The target is glucosamine 6-phosphate N-acetyltransferase from Mucorineae.

Target sequence: MSNSRSIQITQLTNKTISKEHLNQLVCLVQQQLSSSTTKESVLAALSSTQSVILGAFSDDILVGTASLVYSHCVTGTRVHIEDVVVDSEQRGKGIGTYLINETIDRAKKLQAKSIDLTSRPDREAANKLYRKLGFVQRETNVYRYASP

Starting minibinder: SFEAFVALFKNREDLEALKEELRRAYRMVYRMIRFLHEEQKKGGKDEETSRLIKRLRKIFNRLTQMIIAVQDRLEAQ

Computed backbone of the complex, before any changes:
């Protein structure tokens, strides 16, 4: 359970992010999600007009992030939730729930036709959370160009 | 600069060891900051504790920069 001083969810933008918070975001994602993350790739994401990058803050320290990426497809607006990570020292405190609920709320305001995410099968705690929040596993194929 | 120092490393295992030590320091400093904030919630803010938190935040932010530099060097190998 969170109170008003516990965790704050904020949109991060290249215009408003401090140097300190930018480095915290790079470090968090680089170390806990993808080692190939750079300051350049993070700044590109923060500058994208169709990406909403969220930060979860505890006493002004970044402890989690999630991205909402949307496209105005010919069949309607589609939202994908990407790059969800909560700092390992802060897990079990509902931060993931707060982040995902904020992305769902923003997707609804965008009038999204669909809200999708992908998750590795071995992410058992995360997958339980997504099901609890209303996500349903789809039976579809995912293809990656230049797959082995 | 720290980036220049890290560029001198030729051994991946040494870079990984350095990164792990920096990550340990990062987690320790984070826990110290959290402890001090919890103490202020119990006894109210005072200026000495606030100054210590500010100094620890500077160390924390320095550690994030150092970890990034080491990781960027590892990715360049």
């Amino acid at each position: 359970m969170s109170n008003s001083r516990s965790i704050q969810i904020t949109q991060l933008t290249n215009k408003t992010i401090s140097k300190e918070h930018l480095n915290q975001l790079v470090c968090l994602v680089q170390q806990q999600l993808s080692s190939s993350t750079t300051k350049e790739s993070v700044l590109a994401a923060l500058s994208s007009t169709q990406s909403v990058i969220l930060g979860a803050f505890s006493d002004d320290i970044l402890v989690g992030t999630a991205s909402l990426v949307y496209s105005h497809c010919v069949t309607g607006t589609r939202v994908h939730i990407e790059d969800v990570v909560v700092d390992s020292e802060q897990r079990g405190k509902g931060i993931g729930t707060y982040l995902i609920n904020e992305t769902i709320d923003r997707a609804k305001k965008l009038q999204a036709k669909s809200i999708d995410l992908t998750s590795r099968p071995d992410r058992e705690a995360a997958n339980k959370l997504y099901r609890k929040l209303g996500f349903v596993q789809r039976e579809t194929n995912v293809y990656r160009y230049a797959s082995p | 600069s720290f980036e220049a120092f890290v560029a001198l490393f030729k051994n991946r295992e040494d870079l990984e060891a350095l990164k792990e030590e920096l990550r340990r320091a990062y987690r320790m400093v984070y826990r110290m900051i959290r402890f001090l904030h919890e103490e202020q919630k119990k006894g109210g803010k005072d200026e000495e504790t606030s100054r210590l938190i500010k100094r620890l935040r500077k160390i924390f932010n320095r550690l994030t920069q150092m970890i990034i530099a080491v990781q960027d060097r590892l990715e360049a190998q």

All structures and binding outcomes here are computed predictions rather than measurements.

Problem: The starting binder serves as the template, the best design so far. In its second helix, His37 rests against the target's Asp59, and Lys41 grazes the target's Arg5 and Asp59. What does His37Phe/Lys41Ala do?

Solution: It brings a predicted loss. Phe37 still meets that aspartate, but Ala41 has no lasting contact. Removing a positive charge near an acidic group may be the cost, though neither replacement is tested alone.

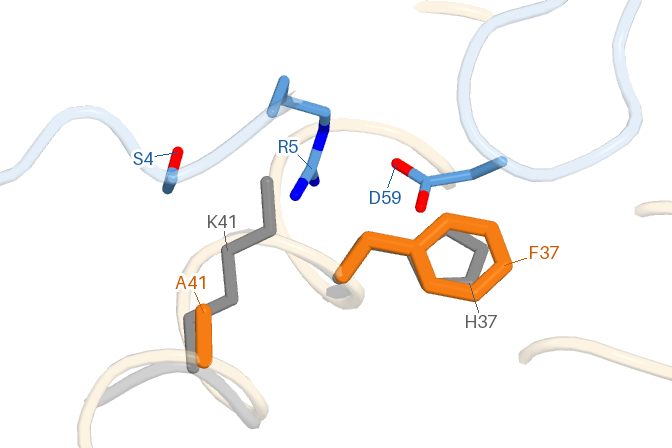
His37Phe/Lys41Ala beside target Ser4, Arg5 and Asp59, with old side chains gray, new ones orange and target residues blue. Only one of the repeated predictions is pictured each time, with dashes for its possible hydrogen bonds; some don't hold up in repeat predictions, and the text doesn't count them.

Problem: Binder Lys19 brushes the target's Gln31, while Glu75, in the third helix, hydrogen-bonds to the target's loop residue Ser35. How does Lys19Glu/Glu75Gln compare?

Solution: The mutant scores below the template. Glu19 makes no steady contact, and Gln75 bonds to the target backbone at Ser35 and Thr37. Binder Arg23 gains a bond to target Gln30, but Arg27 leaves target Glu89, and Ile67 and Gln71 lose interactions with target Gln31. These losses may outweigh the new bonds.

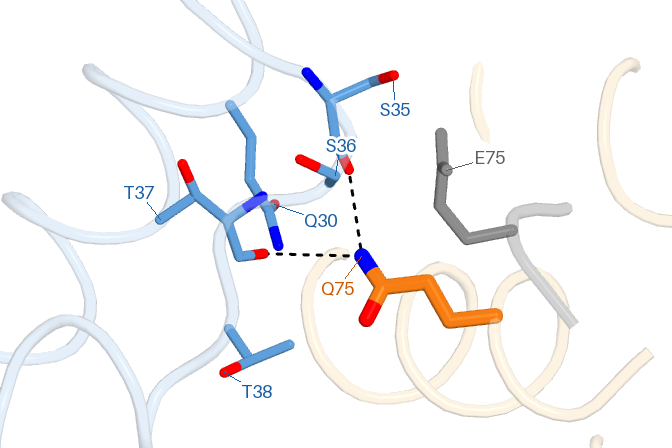
Glu75Gln near target Ser35, Ser36 and Thr37.

Problem: In the binder's third helix, Thr64 lies against target Asn23 and Cys27, and Gln71 touches target Gln30 and hydrogen-bonds to Gln31. What follows from Thr64His/Gln71Asn?

Solution: The predicted loss is large, and the model cannot place the binder reliably. A histidine ring may fit poorly against the target helix, or the shorter asparagine may fall short of its partners.

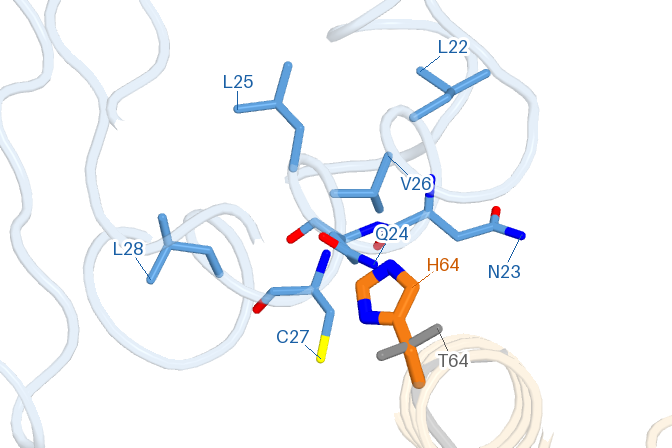
Thr64His, overlaid on the template's pose, with target Asn23, Gln24 and Cys27.

Problem: Binder Arg23 hydrogen-bonds to target Gln31, Arg31 forms a salt bridge with target Glu89, and Phe60 covers target Gln24 and Ile61. How does Arg23Thr/Arg31Tyr/Phe60Thr fare?

Solution: It is far less likely to bind, by the model, and its placement is uncertain. Losing charge pairing and aromatic packing together could be responsible.

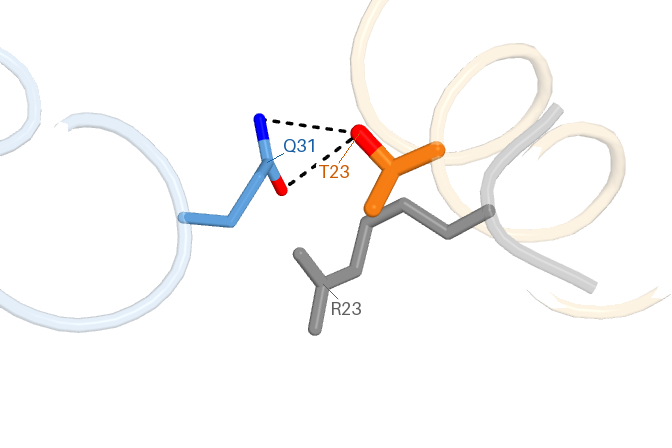
Arg23Thr with target Gln31.

Problem: Binder Arg57 bonds to the backbone of target Asp59 and leans on Ile61. Binder Asn61 touches target Glu20 and bonds to Gln24, while Gln71 engages target Gln30 and Gln31. What happens with Arg57Tyr/Asn61His/Gln71Thr?

Solution: The mutant scores far below the template, with no dependable binding arrangement. Hydrogen bonds are sensitive to reach and angle, so reshaping these partners along the third helix plausibly loosens its hold.

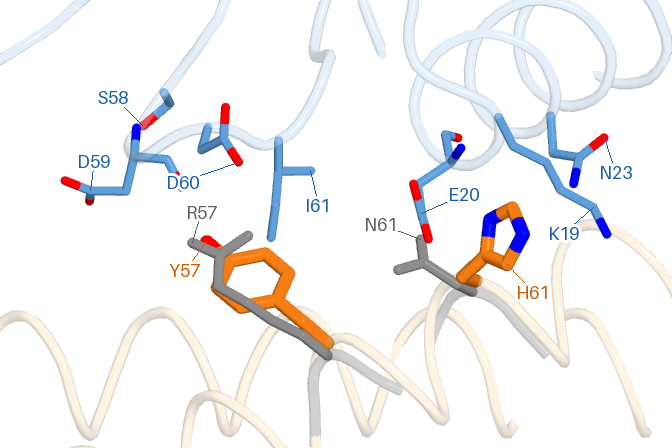
Arg57Tyr/Asn61His, superimposed on the template's pose, near target Glu20, Asp59 and Ile61.

Problem: What is the effect of Arg23Leu/Phe60Ser, which replaces the binder's hydrogen-bond donor to target Gln31 and its ring against target Gln24 and Ile61?

Solution: Predicted binding is about level, and the template stays. Leu23 lies against target Gln31, while Ser60 loses contact. Binder Tyr30 leaves target Val63, Asn61 switches its bond from target Gln24 to Asn23, and Lys41 gains a salt bridge with target Asp59. That bridge may compensate, but neither original side chain appears indispensable.

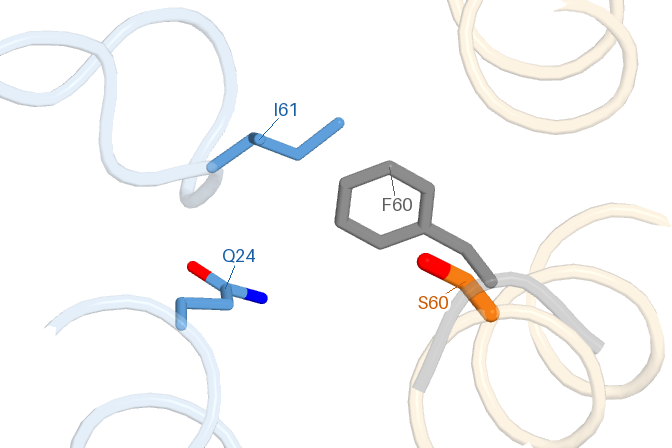
Phe60Ser with target Gln24 and Ile61.

Problem: Binder Ile68 sits against target Asn23, Val26 and Cys27, and Glu75 bonds to target Ser35. Where does Ile68Leu/Glu75Met stand?

Solution: It is predicted to impair binding severely. Leu68 keeps the same neighbours, while Met75 shifts to target Ser36 and Thr38. Binder Arg23 adds packing with target Gln31, but Gln71 and Asp72 lose their bonds to target Gln31 and Gln30, respectively. Weakened polar pairing at this end of the helix is a possible cause.

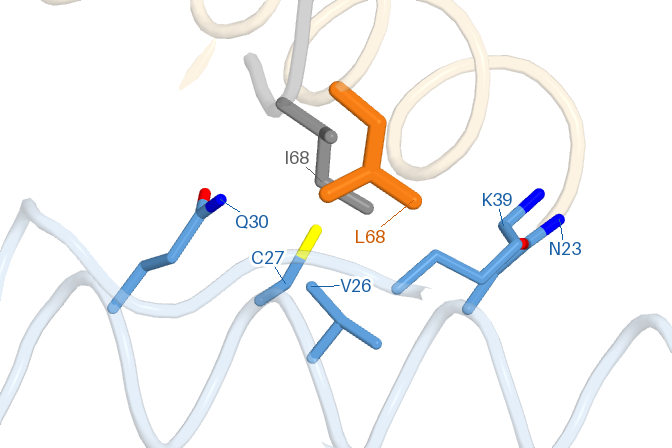
Ile68Leu among target Asn23, Val26 and Cys27.

Problem: Binder Lys19 skims target Gln31, Gln71 bonds to that same residue, and Glu75 bonds to target Ser35. What comes of Lys19Asn/Gln71Glu/Glu75Trp?

Solution: A large predicted loss results. Asn19 has no stable partner, Glu71 retains only its packing with target Gln30, and Trp75 rests on target Ser36. Glutamate lacks glutamine's amide donor and tryptophan lacks a carboxylate, which may explain the missing hydrogen bonds.

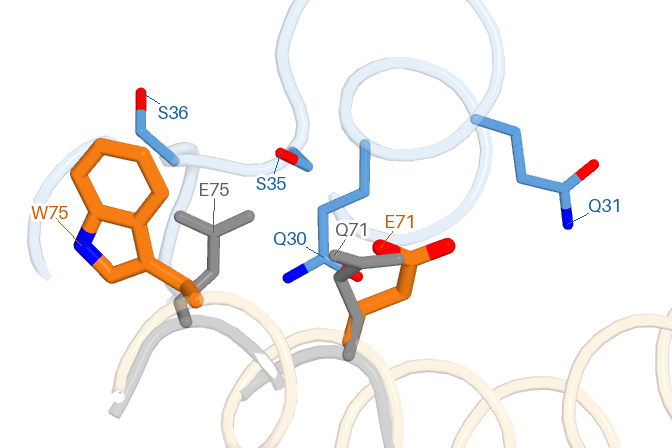
Gln71Glu/Glu75Trp with target Gln30, Gln31, Ser35 and Ser36.

Problem: Binder His37 touches target Asp59, and Asp72 hydrogen-bonds to target Gln30. How does His37Ala/Asp72Ala score?

Solution: It roughly ties with the template, which is retained. Ala37 only grazes target Asp59, Ala72 loses contact, and binder Thr64 picks up target Gln24. The original contacts seem to contribute little, perhaps because water can satisfy these polar groups equally well.

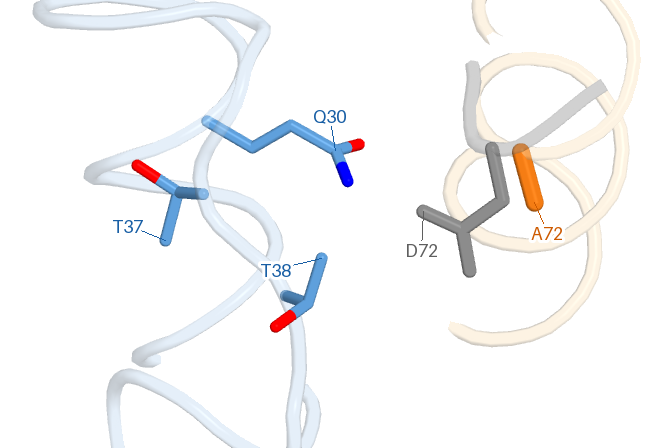
Asp72Ala near target Gln30, Thr37 and Thr38.

Problem: With binder Phe60 against target Gln24 and Ile61, and Glu75 bonded to target Ser35, what does Phe60Ile/Glu75Gln change?

Solution: The mutant is less likely to bind, by the model. Ile60 just reaches target Gln24. Gln75 and binder Arg23 touch target Ser35 and Gln31, respectively, without their former hydrogen bonds. Since serine was tolerated at position 60, suspicion falls more on Glu75Gln, shared with an earlier losing mutant.

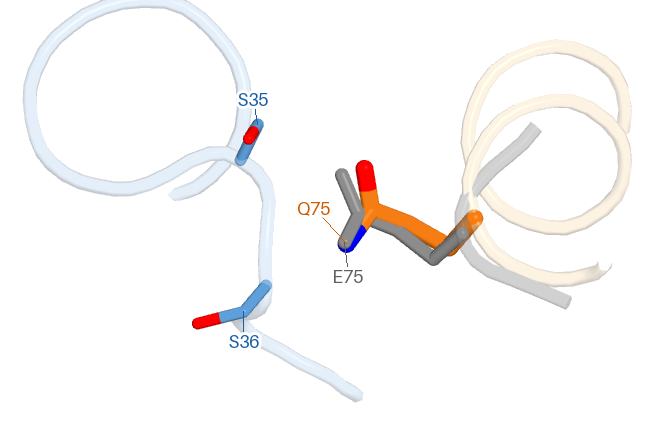
Glu75Gln with target Ser35 and Ser36.

Problem: Binder Arg23 bonds to target Gln31, and Lys41 lightly touches target Arg5 and Asp59. What does the exchange Arg23Lys/Lys41Arg produce?

Solution: It gives a predicted gain and becomes the template. Lys23 merely brushes target Gln31. Arg41 forms a salt bridge with target Asp59 and lies against Arg5 despite their like charges. Arginine's broad guanidinium group suits a carboxylate, making the bridge a likely contributor, although the replacements are not separated.

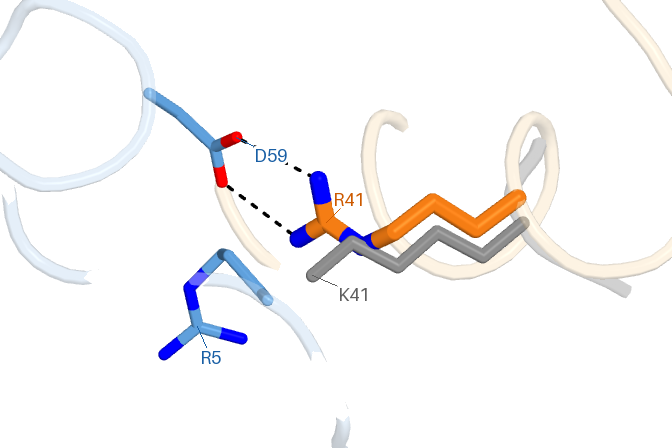
Lys41Arg with target Arg5 and Asp59.

Problem: In the binder's second helix, Tyr26 grazes target Cys27 and Asp87, Arg27 touches target Glu89, and Glu38 forms a salt bridge with target Arg5. How does Tyr26Phe/Arg27Ser/Glu38Asp perform?

Solution: Predicted binding is essentially unchanged, so the template remains. Phe26 and Asp38 lack steady contacts, while Ser27 hydrogen-bonds to target Glu89. Either this bond offsets the losses or the original contacts matter little.

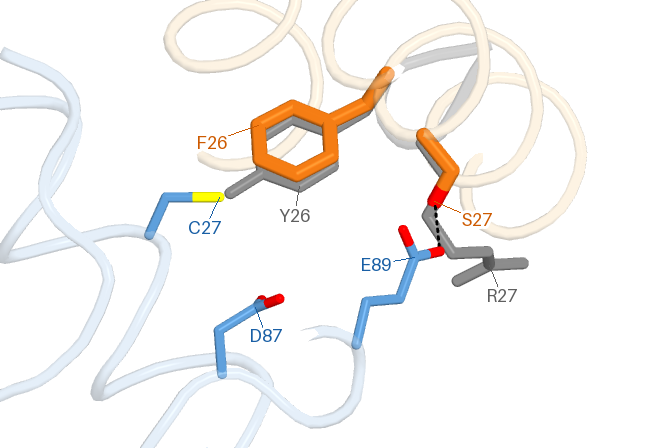
Tyr26Phe/Arg27Ser near target Cys27, Asp87 and Glu89.

Problem: Binder Arg34 now bonds to target Gln90, close to the like-charged Arg5 and Lys93, and binder Asn61 meets target Glu20. What about Arg34Asn/Asn61Lys?

Solution: This mutant falls far below the template, and the model finds no convincing way to seat it. Asn34 may be too short for its partner, or Lys61 too long for its space. The contacts cannot settle this.

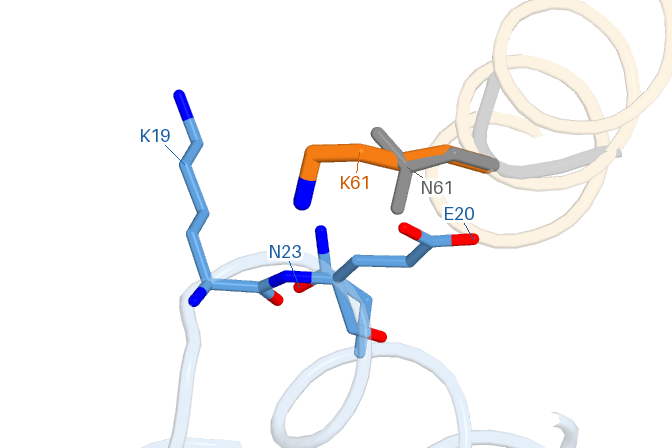
Asn61Lys, laid onto the template's pose, with target Lys19, Glu20 and Asn23.

Problem: Binder Arg27 touches target Glu89, Arg34 bonds to target Gln90, and Phe60 covers target Gln24 and Ile61. What is predicted for Arg27Lys/Arg34Tyr/Phe60Tyr?

Solution: The replacements are predicted to impair binding. Lys27 scarcely reaches target Glu89, Tyr34 trades its bond for packing against target Arg5, and Tyr60 keeps the old ring's neighbours. As positions 27 and 60 have tolerated serine, losing Arg34 is the likelier cause.

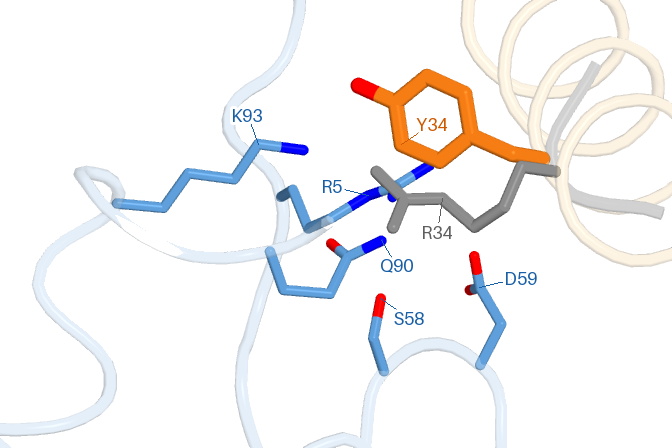
Arg34Tyr near target Arg5, Gln90 and Lys93.

Problem: Binder Gly43, in the second helix, has no steady target contact. In the third, Thr64 meets target Asn23 and Cys27, and Gln65 brushes target Lys19 and Asn23. How does Gly43Asn/Thr64Ile/Gln65Glu compare?

Solution: The mutant is predicted to improve binding and is carried forward as the template. Ile64 keeps its neighbours and adds target Gln24, Asn43 stays clear, and Glu65 makes the same faint contacts. Isoleucine retains threonine's branching with more nonpolar surface, which may fit the target helix better. Glu65 could also complement target Lys19, so the credit remains unassigned.

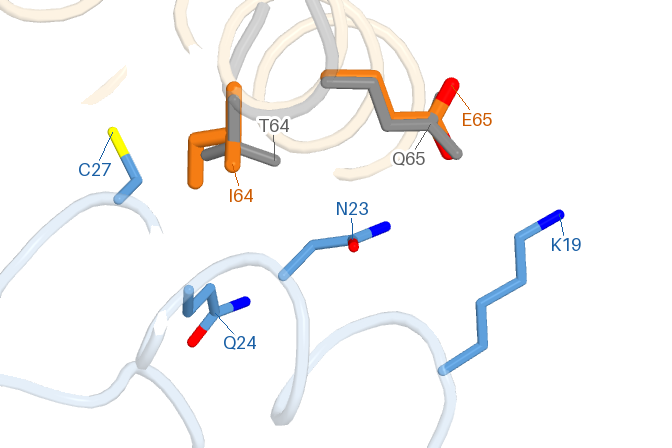
Thr64Ile/Gln65Glu with target Lys19, Asn23, Gln24 and Cys27.

Problem: Binder Lys23 grazes target Gln31, Arg57 engages target Ile61 and the Asp59 backbone, and Ile64 lies across target Asn23, Gln24 and Cys27. What does Lys23Ala/Arg57Ile/Ile64Met do?

Solution: The predicted loss is steep. Ala23 and Ile57 lose contact, and Met64 no longer reaches target Asn23. Binder Gln71 and Glu75 gain packing with target Ser35 and Ser36, respectively, but Gln71 loses its bond to target Gln31. Without the arginine's anchor and the branched side chain, the helix may sit less well.

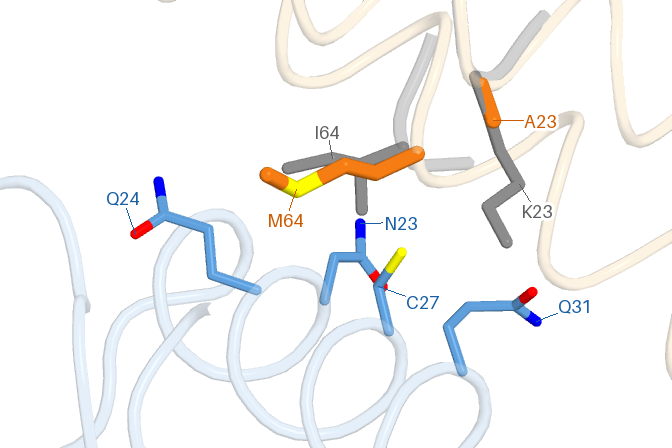
Lys23Ala/Ile64Met near target Asn23, Gln24, Cys27 and Gln31.

Problem: Binder Arg31 pairs with target Glu89, and Glu75 bonds to target Ser35. How does Arg31Pro/Glu75Ala turn out?

Solution: It scores below the template. Pro31 loses contact and Ala75 only skims target Ser35, although binder Arg27 takes over the salt bridge to target Glu89. Proline may strain the helix, and alanine's side chain cannot hydrogen-bond.

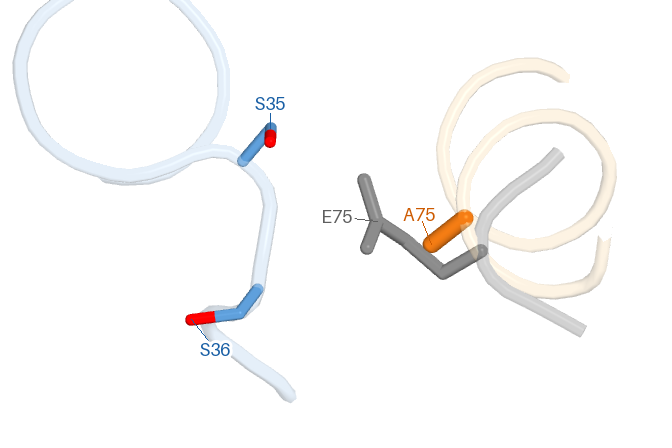
Glu75Ala with target Ser35 and Ser36.

The best design carries Arg23Lys/Lys41Arg/Gly43Asn/Thr64Ile/Gln65Glu. It scores above the starting binder, and its modelled interface is confident.

Final sequence: SFEAFVALFKNREDLEALKEELKRAYRMVYRMIRFLHEEQRKNGKDEETSRLIKRLRKIFNRLIEMIIAVQDRLEAQ

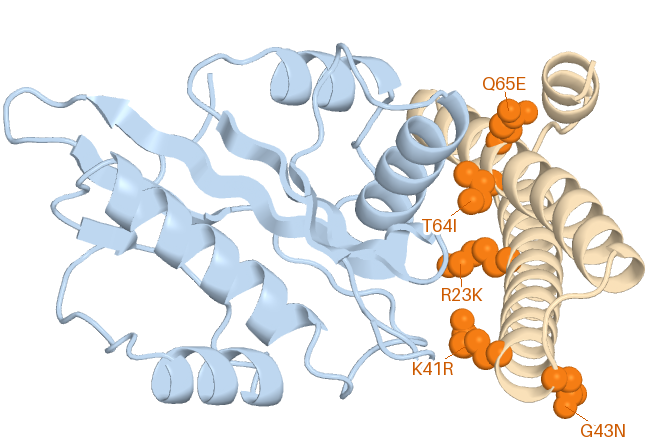
The final complex, with the target pale blue, the binder pale orange and side chains changed from the start as orange spheres.

The predictions favor branched, nonpolar side chains at binder positions 64 and 68, against the target helix around Asn23 and Cys27. Polar partners flank them: binder Arg57 for the target's Asp59 backbone, Asn61 for target Gln24, Gln71 for target Gln31 and Glu75 for target Ser35. On the second helix, the favored design has Arg41 and Arg31 paired with target Asp59 and Glu89. Binder Tyr30, Ile33 and Ile67, never replaced, supply further packing against target Ile61 and Cys27.

Binder positions 23, 26, 27, 37, 38, 60 and 72 tolerate some change. The predictions discourage histidine or methionine at 64, proline at 31, and replacing Arg34, Arg57, Asn61, Gln71 or Glu75. Every mutant combines replacements, so these preferences remain inferences.